# Substitutions in a Helical Minibinder Against LptE

The surface of LptE covered by this binder comprised several β-strands, an adjoining loop and a flanking helix. The target, an LPS assembly lipoprotein from Hyphomicrobiales, was paired with a two-helix minibinder of 71 residues.

Target sequence: MSLLVSACGFTPLYAPHGQDIGIVSTLASIAVQAPNDSVNRALRISLEDKLHANGLAAPQYTLVLTSALTKSDVALQQDTEVTRSNLTLRTTFNLQNLETGETEYQAKAFGIVAYNRVTSEFANIIAERDAEARVANQVAQEIHTKLAIYFERLTSQQGAS

Starting binder sequence: TIEEIEAMLEQSRAMLAQLEENLEFLEERRDDPETREQAEASLEHYASIRDDVKEDYAEFQEELRRMLEQQ

Structure prediction before any mutation:
């Protein structure tokens, strides 16, 4: 049992019925690369919080993110003091194995949030920042889930399901 | 896990509902000459995302079915 090894916490990496424990360790080995603009930084931080919730492991994978953020003002009535706006975040992610240098998994994730624009410029700046954080979290959650599914399938294939 | 896939299905349903609302709103804006070009471009954008999210939803549904078969 793992009581003899206390330096990295008490996570038993080989528990027989703990498929999630093995996946958690694998997710902790993913290093995220994203551009350094505000929405991609929010995305990286949110995703790292999910992937590394139990700490960092030695890197085995790099996850490369490519994002497109679209802002669309959708309330086009000329006389309204309130305009509905949407942020759409479209992210492609590539999971690269550091040992082989090859992309093992590539997929997309999407987030869409709405916010109201008003006549106050200061309120709009705050609303947009909050919307960026919300859409980044949507995308980060989807990426985390898709990665978990990928590694669950990989583990099932290795176990000769 | 099954719980994680079910959460993703719920998130995808919420996104689809938002996309449908946006598409309905933009269809109404096509009748205004001032906004028509922007509305048509936005319709294409959101319809493309809607189709992609529907594909993701179907994939999550299939993954859930596969996991239930293994029970």
């Amino acid at each position: 049992m793992s009581l003899l090894v206390s330096a990295c916490g008490f996570t038993p990496l080989y528990a027989p019925h703990g498929q999630d424990i093995g996946i958690v360790s694998t997710l902790a080995s993913i290093a995220v690369q994203a551009p350094n603009d505000s929405v991609n930084r929010a995305l990286r931080i949110s995703l790292e919080d999910k992937l590394h919730a139990n700490g960092l492991a030695a890197p085995q994978y790099t996850l490369v993110l490519t994002s497109a953020l679209t802002k669309s003002d959708v309330a086009l009535q000329q006389d309204t003091e309130v305009t509905r706006s949407n942020l759409t975040l479209r992210t492609t992610f590539n999971l690269q194995n550091l040992e082989t240098g090859e992309t093992e998994y590539q997929a997309k994730a999407f987030g869409i949030v709405a916010y109201n624009r008003v006549t106050s410029e200061f309120a709009n700046i705050i609303a947009e920042r909050d919307a960026e954080a919300r859409v980044a979290n949507q995308v980060a959650q989807e990426i985390h889930t898709k990665l978990a599914i990928y590694f669950e399938r990989l583990t099932s294939q290795q176990g000769a399901s | 896990t099954i719980e994680e896939i079910e959460a993703m299905l719920e998130q995808s349903r919420a996104m689809l509902a938002q996309l449908e609302e946006n598409l309905e709103f933009l269809e109404e804006r096509r009748d205004d000459p001032e906004t028509r070009e922007q509305a048509e471009a936005s319709l294409e954008h959101y319809a493309s995302i809607r189709d992609d999210v529907k594909e993701d939803y179907a994939e999550f549904q299939e993954e859930l079915r596969r996991m239930l078969e293994q029970q």

Every structure and every conclusion about binding below came from computational prediction rather than measurement. Each mutant was made from, and compared with, the incumbent, meaning the best binder design up to that point.

## Glu63 to Asp

From what the model said, Glu63 to Asp likely enhanced binding. The starting design could not be placed reliably on LptE. In the mutant, Asp63 on the binder's second helix rested against target Ile149 and formed a salt bridge with target Arg153. The shorter side chain may have positioned the same charge more favorably. This mutant became the incumbent.

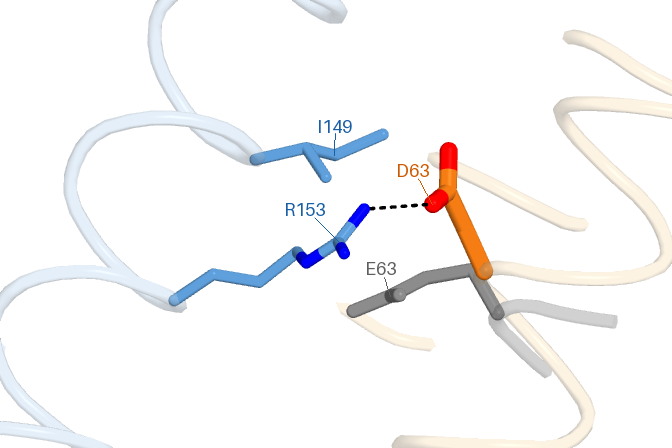
Glu63 to Asp beside target Ile149 and Arg153, with the old side chain gray, the new one orange and target residues blue. Throughout, dashed lines are the polar contacts of just the one model drawn; the text goes by what most predictions agree on, which may be fewer bonds.

## Met8 to Arg, Gln11 to Asn and Phe60 to Leu

Predicted binding after Met8 to Arg, Gln11 to Asn and Phe60 to Leu was far weaker. On the target helix, Met8 had lain against Gln141, Glu142 and Thr145, and Phe60 against Glu142, Lys146 and Ile149, while Gln11 had grazed Gln138. The mutant had no dependable pose. Disturbed nonpolar packing was a plausible cause, but no single substitution could be blamed.

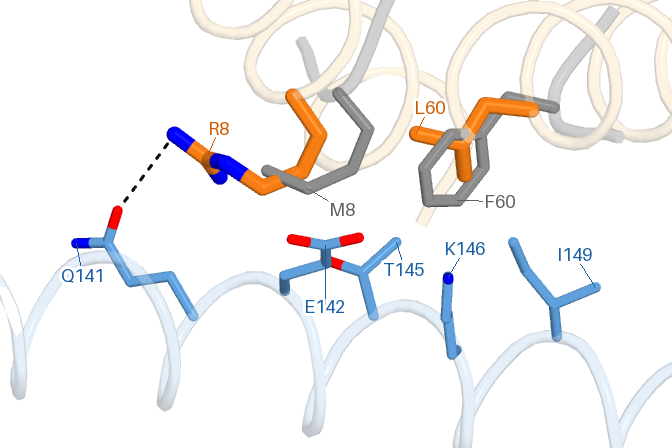
Met8 to Arg and Phe60 to Leu with target Gln141, Glu142, Thr145, Lys146 and Ile149.

## Phe60 to Met

Our model estimated that Phe60 to Met diminished binding. The ring had covered target Glu142, Lys146 and Ile149, and with methionine the binder's placement became uncertain. Because methionine is also hydrophobic, the ring's breadth and rigidity probably mattered.

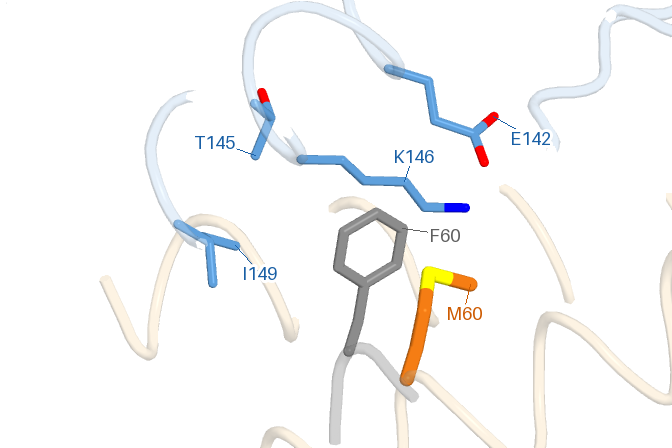
Phe60 to Met with target Glu142, Thr145, Lys146 and Ile149.

## Met8 to Asn, Arg29 to Ala and Phe60 to Glu

According to the model, Met8 to Asn, Arg29 to Ala and Phe60 to Glu likely diminished binding greatly. Arg29 had only brushed target Leu76, whereas Met8 and Phe60 had supplied nonpolar packing against the target helix. Making both polar, with a carboxylate potentially near target Glu142, may explain why no convincing pose emerged.

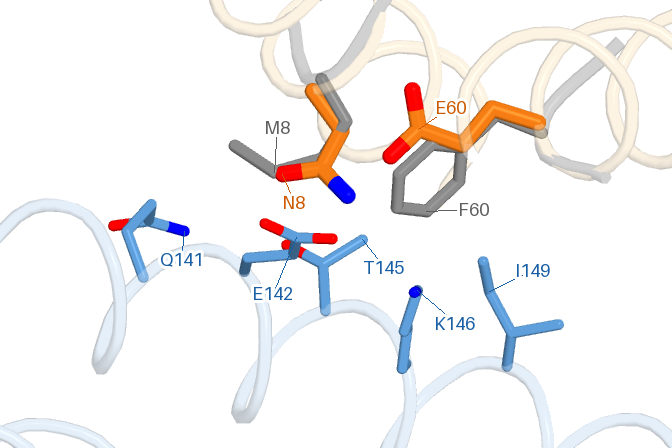
Met8 to Asn and Phe60 to Glu with target Gln141, Glu142, Thr145, Lys146 and Ile149.

## Asp52 to Glu, Glu59 to Leu and Arg66 to Glu

Computed binding after Asp52 to Glu, Glu59 to Leu and Arg66 to Glu was weaker. Asp52 had leaned on target Phe110, Glu59 had skimmed target Lys146, and Arg66 had lain against target Arg153 despite their like charges. Although reversing that charge might have seemed favorable, the mutant lacked a trustworthy pose, and the three effects could not be separated.

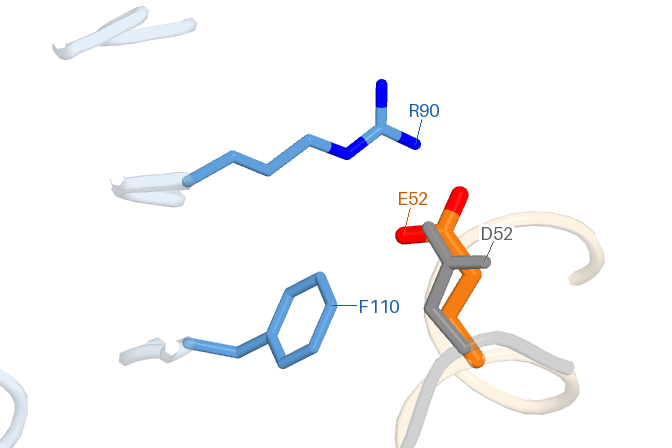
Asp52 to Glu with target Arg90 and Phe110.

## Gln18 to Tyr, Glu59 to Ile and Met67 to Pro

Our model estimated that Gln18 to Tyr, Glu59 to Ile and Met67 to Pro left binding about the same. Tyr18 kept glutamine's hydrogen bond to target Arg84, added one to Asn86, and packed against Asn86 and Ile112. Ile59 and Pro67 gave up their predecessors' contacts with target Lys146 and Glu152, respectively. These gains and losses, with others elsewhere, may have cancelled, and the incumbent was retained.

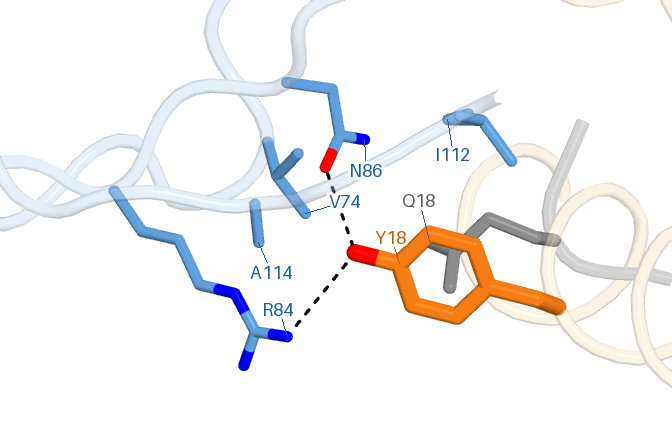
Gln18 to Tyr with target Val74, Arg84, Asn86 and Ile112.

## Leu19 to Phe

By the model's account, Leu19 to Phe likely diminished binding. Leucine had packed against Ile112 on a target strand, and the mutant could not be positioned with confidence. The larger, stiffer ring may not have fitted the available space.

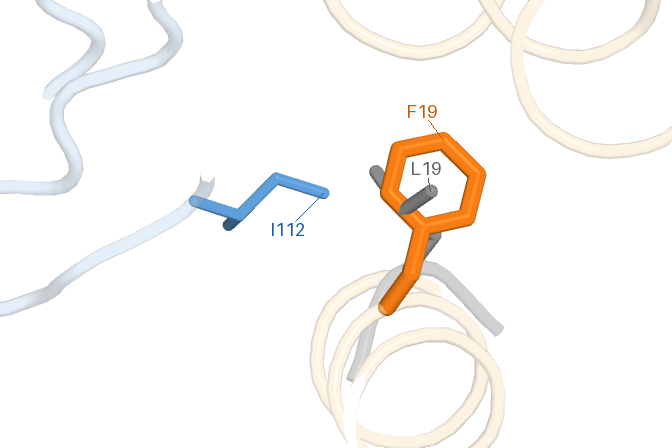
Leu19 to Phe with target Ile112.

## Arg29 to Glu, Tyr46 to Phe and Asp56 to Ser

Predicted binding after Arg29 to Glu, Tyr46 to Phe and Asp56 to Ser was stronger. Phe46 lost tyrosine's hydrogen bond to target Asn86, but kept its packing against Val74, Asn86 and Ile112 and reached Ser72. Asp56 had touched target Phe110 and paired with Lys146, while lying close to the negative Glu142. Ser56 hydrogen-bonded to both charged residues, plausibly relieving a repulsion.

Glu29 lacked arginine's light contact with target Leu76, and binder Gln18 lost its bond to target Arg84. No substitution could be credited alone, and all three entered the new incumbent.

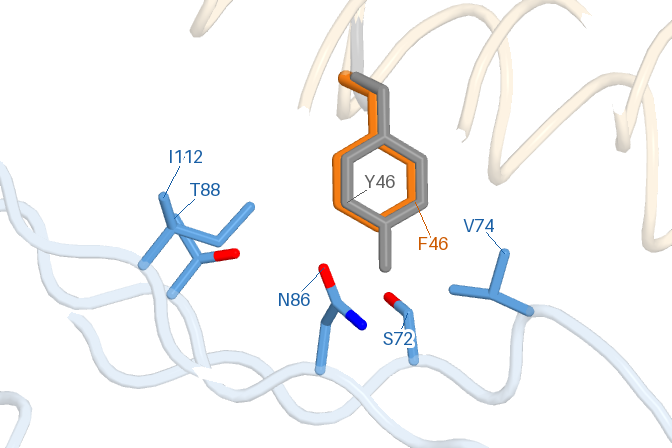
Tyr46 to Phe with target Ser72, Val74, Asn86, Thr88 and Ile112.

## Arg66 to Gln

Our model estimated that Arg66 to Gln diminished binding. Glutamine replaced a like-charge encounter with target Arg153 by a hydrogen bond, which looked favorable. Binder Met67 did lose its packing against target Glu152, but that contact had been dispensable in the Pro67 mutant, so the contacts offered no clear explanation.

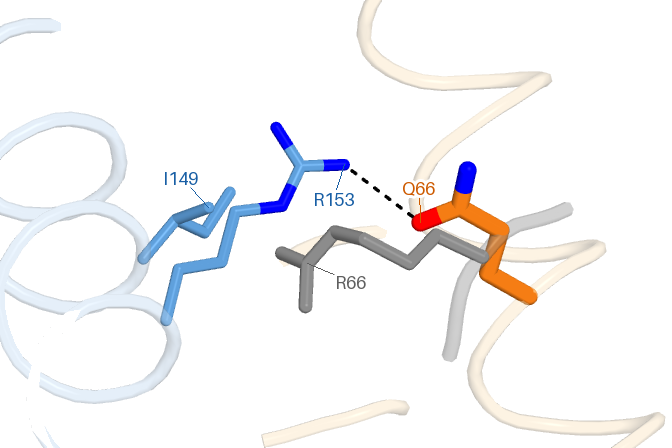
Arg66 to Gln with target Ile149 and Arg153.

## Met15 to Leu

From what the model said, Met15 to Leu likely diminished binding severely. Methionine had stretched across target Phe110, Gly111 and Ile112, whereas leucine missed Gly111. Binder Leu19 and Phe46 also lost packing, although binder His45 and Asp52 gained polar contacts. Glycine leaves a hollow in a strand's surface, which an unbranched chain could probably enter more easily than a branched one.

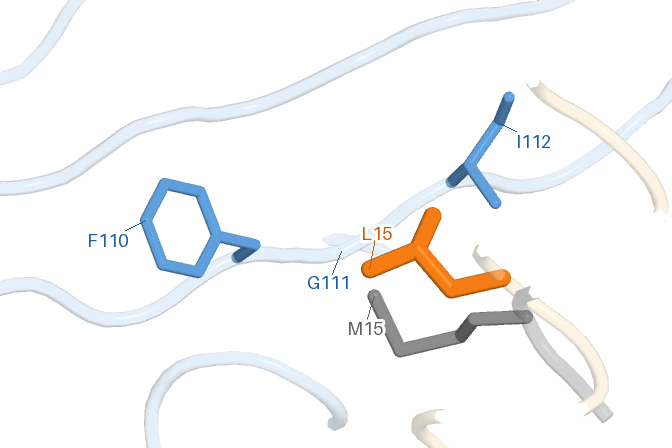
Met15 to Leu with target Phe110, Gly111 and Ile112.

## Gln18 to Glu

Modelled binding after Gln18 to Glu was about the same. Glutamate preserved the hydrogen bond to target Asn86 and added a salt bridge with target Arg84 and packing against Ile112. As with tyrosine here, extra contacts brought no evident gain, perhaps because polar groups must shed water to make them. The incumbent kept Gln18.

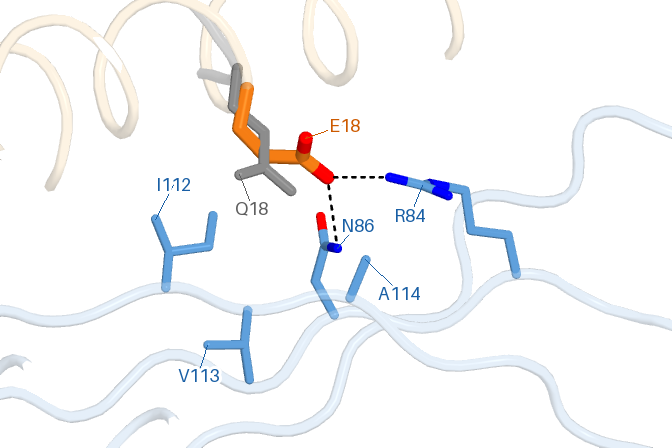
Gln18 to Glu with target Arg84, Asn86 and Ile112.

## Ser56 to Thr

Our model estimated that Ser56 to Thr did not appreciably change binding. Serine's hydrogen bonds to target Glu142 and Lys146 gave way to glancing contacts with those residues and Phe110. The bonds therefore seemed inessential, and a small neutral side chain may have sufficed. Ser56 stayed.

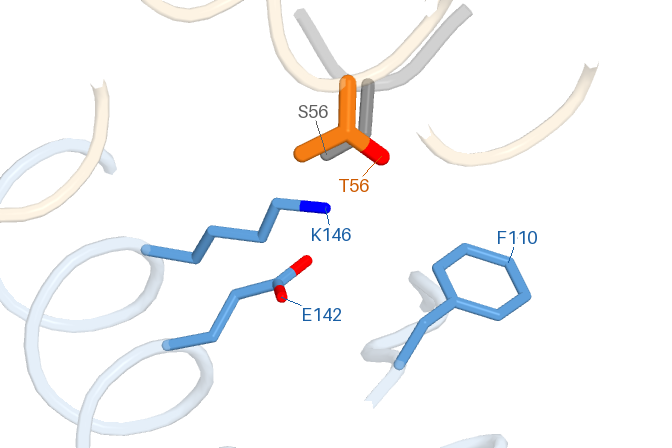
Ser56 to Thr with target Phe110, Glu142 and Lys146.

## His45 to Ile

According to the model, His45 to Ile likely had little effect on binding. Histidine had rested on target Thr70 and Thr88, while isoleucine scarcely reached Thr70. Binder Met8 and Phe46 shed some packing, possibly offset by a new salt bridge from binder Asp52 to target Lys108. The substitution was not carried forward.

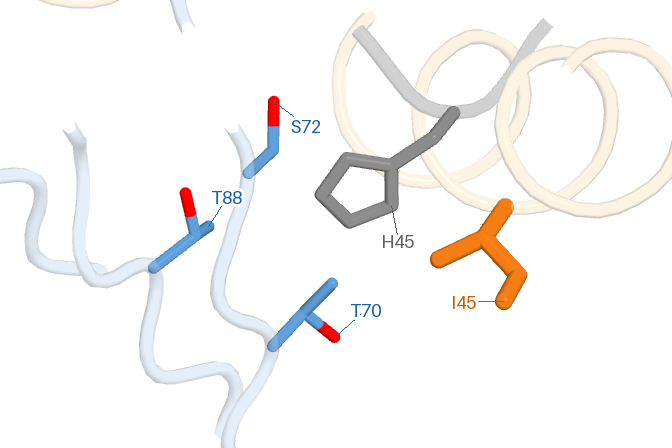
His45 to Ile with target Thr70, Ser72 and Thr88.

## Met8 to Ser, Asp52 to Leu and Asp63 to Leu

Predicted binding after Met8 to Ser, Asp52 to Leu and Asp63 to Leu was far weaker. Serine was probably too short to replace methionine along target Gln141, Glu142 and Thr145. Leucine could not reproduce the salt bridge from Asp52 to target Arg90, and Asp63 had sat against target Ile149. No reliable pose remained, and any of the three could have contributed.

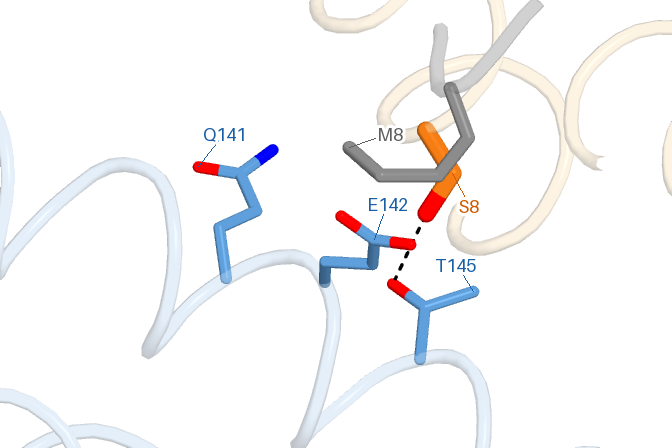
Met8 to Ser with target Gln141, Glu142 and Thr145.

## Ile49 to Phe

Our model estimated that Ile49 to Phe boosted binding greatly. Isoleucine had reached only target Thr88 and Arg90. Phenylalanine kept those partners and extended to Leu89, Phe110, Gly111 and Ile112, while binder Phe46 gained contact with target Thr88. The flat ring apparently filled unused space across the strands, including the hollow over Gly111. This mutant became the incumbent.

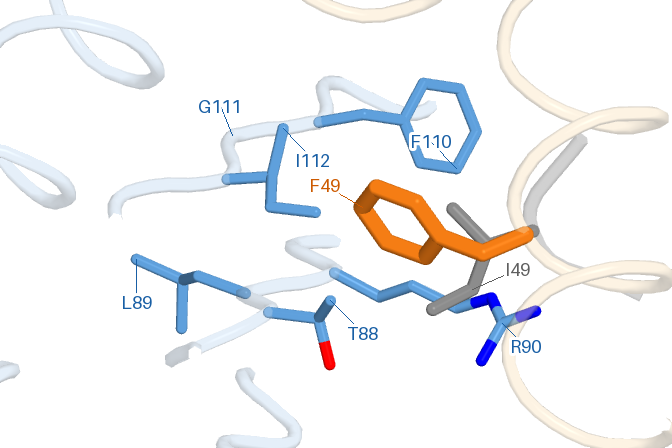
Ile49 to Phe with target Thr88, Leu89, Arg90, Phe110, Gly111 and Ile112.

## Ser42 to Asp

By the model's account, Ser42 to Asp likely diminished binding sharply. Serine had lightly touched target Asp73. Aspartate instead formed a salt bridge with target Arg90, with the binder in a different pose. Repulsion from Asp73, or the added bulk, may have disfavored the original arrangement.

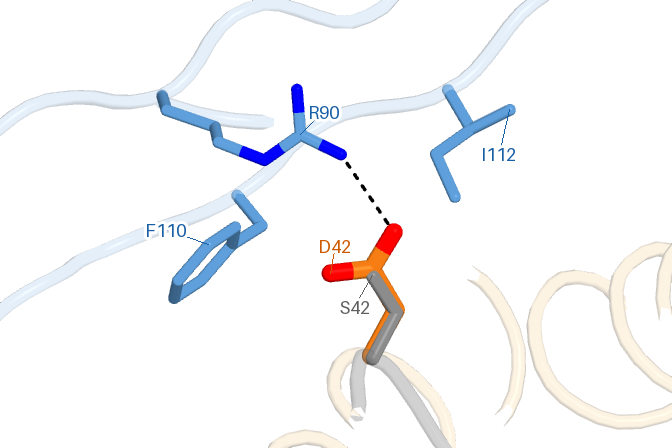
Ser42 to Asp with target Arg90, Phe110 and Ile112, the old binder superimposed on the new pose.

## Gln38 to Met, His45 to Thr and Phe46 to Tyr

Computed binding after Gln38 to Met, His45 to Thr and Phe46 to Tyr was far weaker. Met38 lost glutamine's packing against target Leu76. Thr45 only grazed the strands, where histidine had packed against target Thr70 and hydrogen-bonded to Thr88. Tyr46 gained hydrogen bonds to target Asn86 and the Ser72 backbone but lost contact with Thr88, and binder Gln18 and Phe49 also lost some packing. New polar contacts seemingly failed to repay a looser fit, though each substitution's share was unknown.

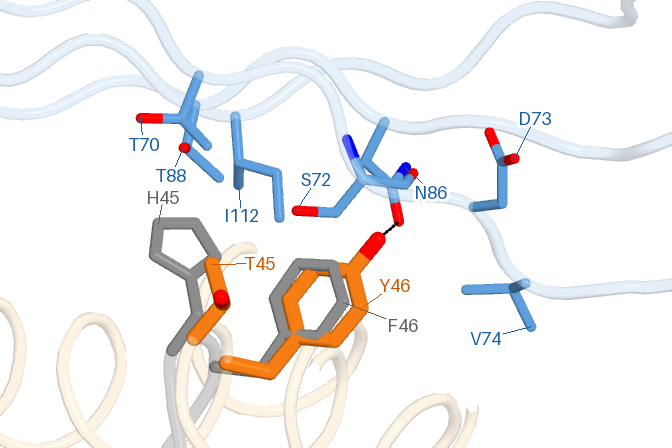
Phe46 to Tyr and His45 to Thr with target Thr70, Ser72, Asn86 and Thr88.

## Met15 to Phe, Glu34 to Met and Met67 to Gln

Our model estimated that Met15 to Phe, Glu34 to Met and Met67 to Gln diminished binding greatly. Phe15 lay against target Gln138, away from methionine's site over Phe110, Gly111 and Ile112, and binder Gln11 lost its hold on Gln138. Position 34, in the binder's loop, had no lasting target contact either way, while Gln67 lost methionine's contact with target Glu152. Position 15 was the likeliest cause, given the leucine result, but it was not isolated here.

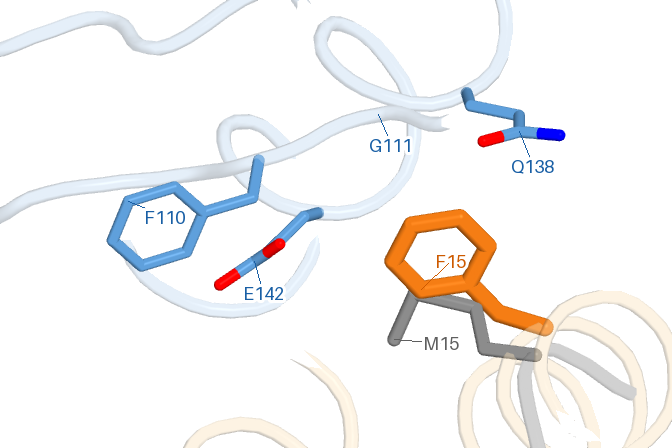
Met15 to Phe with target Phe110, Gly111, Gln138 and Glu142, the old binder superimposed on the new pose.

## What the predictions favored

The best design overall was the Ile49 to Phe mutant, which also carried Glu63 to Asp, Arg29 to Glu, Tyr46 to Phe and Asp56 to Ser. Its interface was modelled with confidence, and its predicted binding was far stronger than that of the starting design.

Final binder sequence: TIEEIEAMLEQSRAMLAQLEENLEFLEEERDDPETREQAEASLEHFASFRDDVKESYAEFQEDLRRMLEQQ

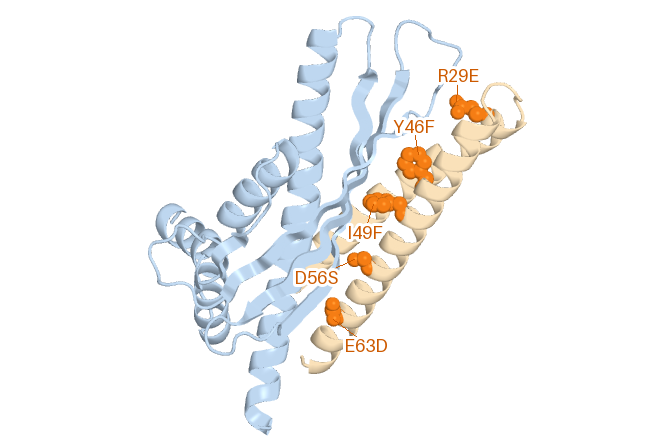
The final complex, with the target pale blue, the binder pale orange and side chains that differ from the start as orange spheres.

Above all, the predictions favored closely fitted nonpolar side chains over target Phe110, Gly111 and Ile112 and the neighboring strands. The binder supplied an unbranched methionine at 15, a leucine at 19 and phenylalanines at 46 and 49, with the clearest evidence for 15 and 49. Along the target helix, they favored an aromatic ring at binder position 60 and a short acid at 63. Met8 probably helped too, although it was never changed alone.

Around this core, the preferred binder had a small neutral residue at 56, between target Glu142 and Lys146, and kept Arg66 for reasons the contacts left unclear. Positions 18 and 45 tolerated some variation. The predictions argued against branching or a ring at 15, a ring at 19, an acid at 42 and removal of the ring at 60, and more generally against trading close packing for extra hydrogen bonds or salt bridges.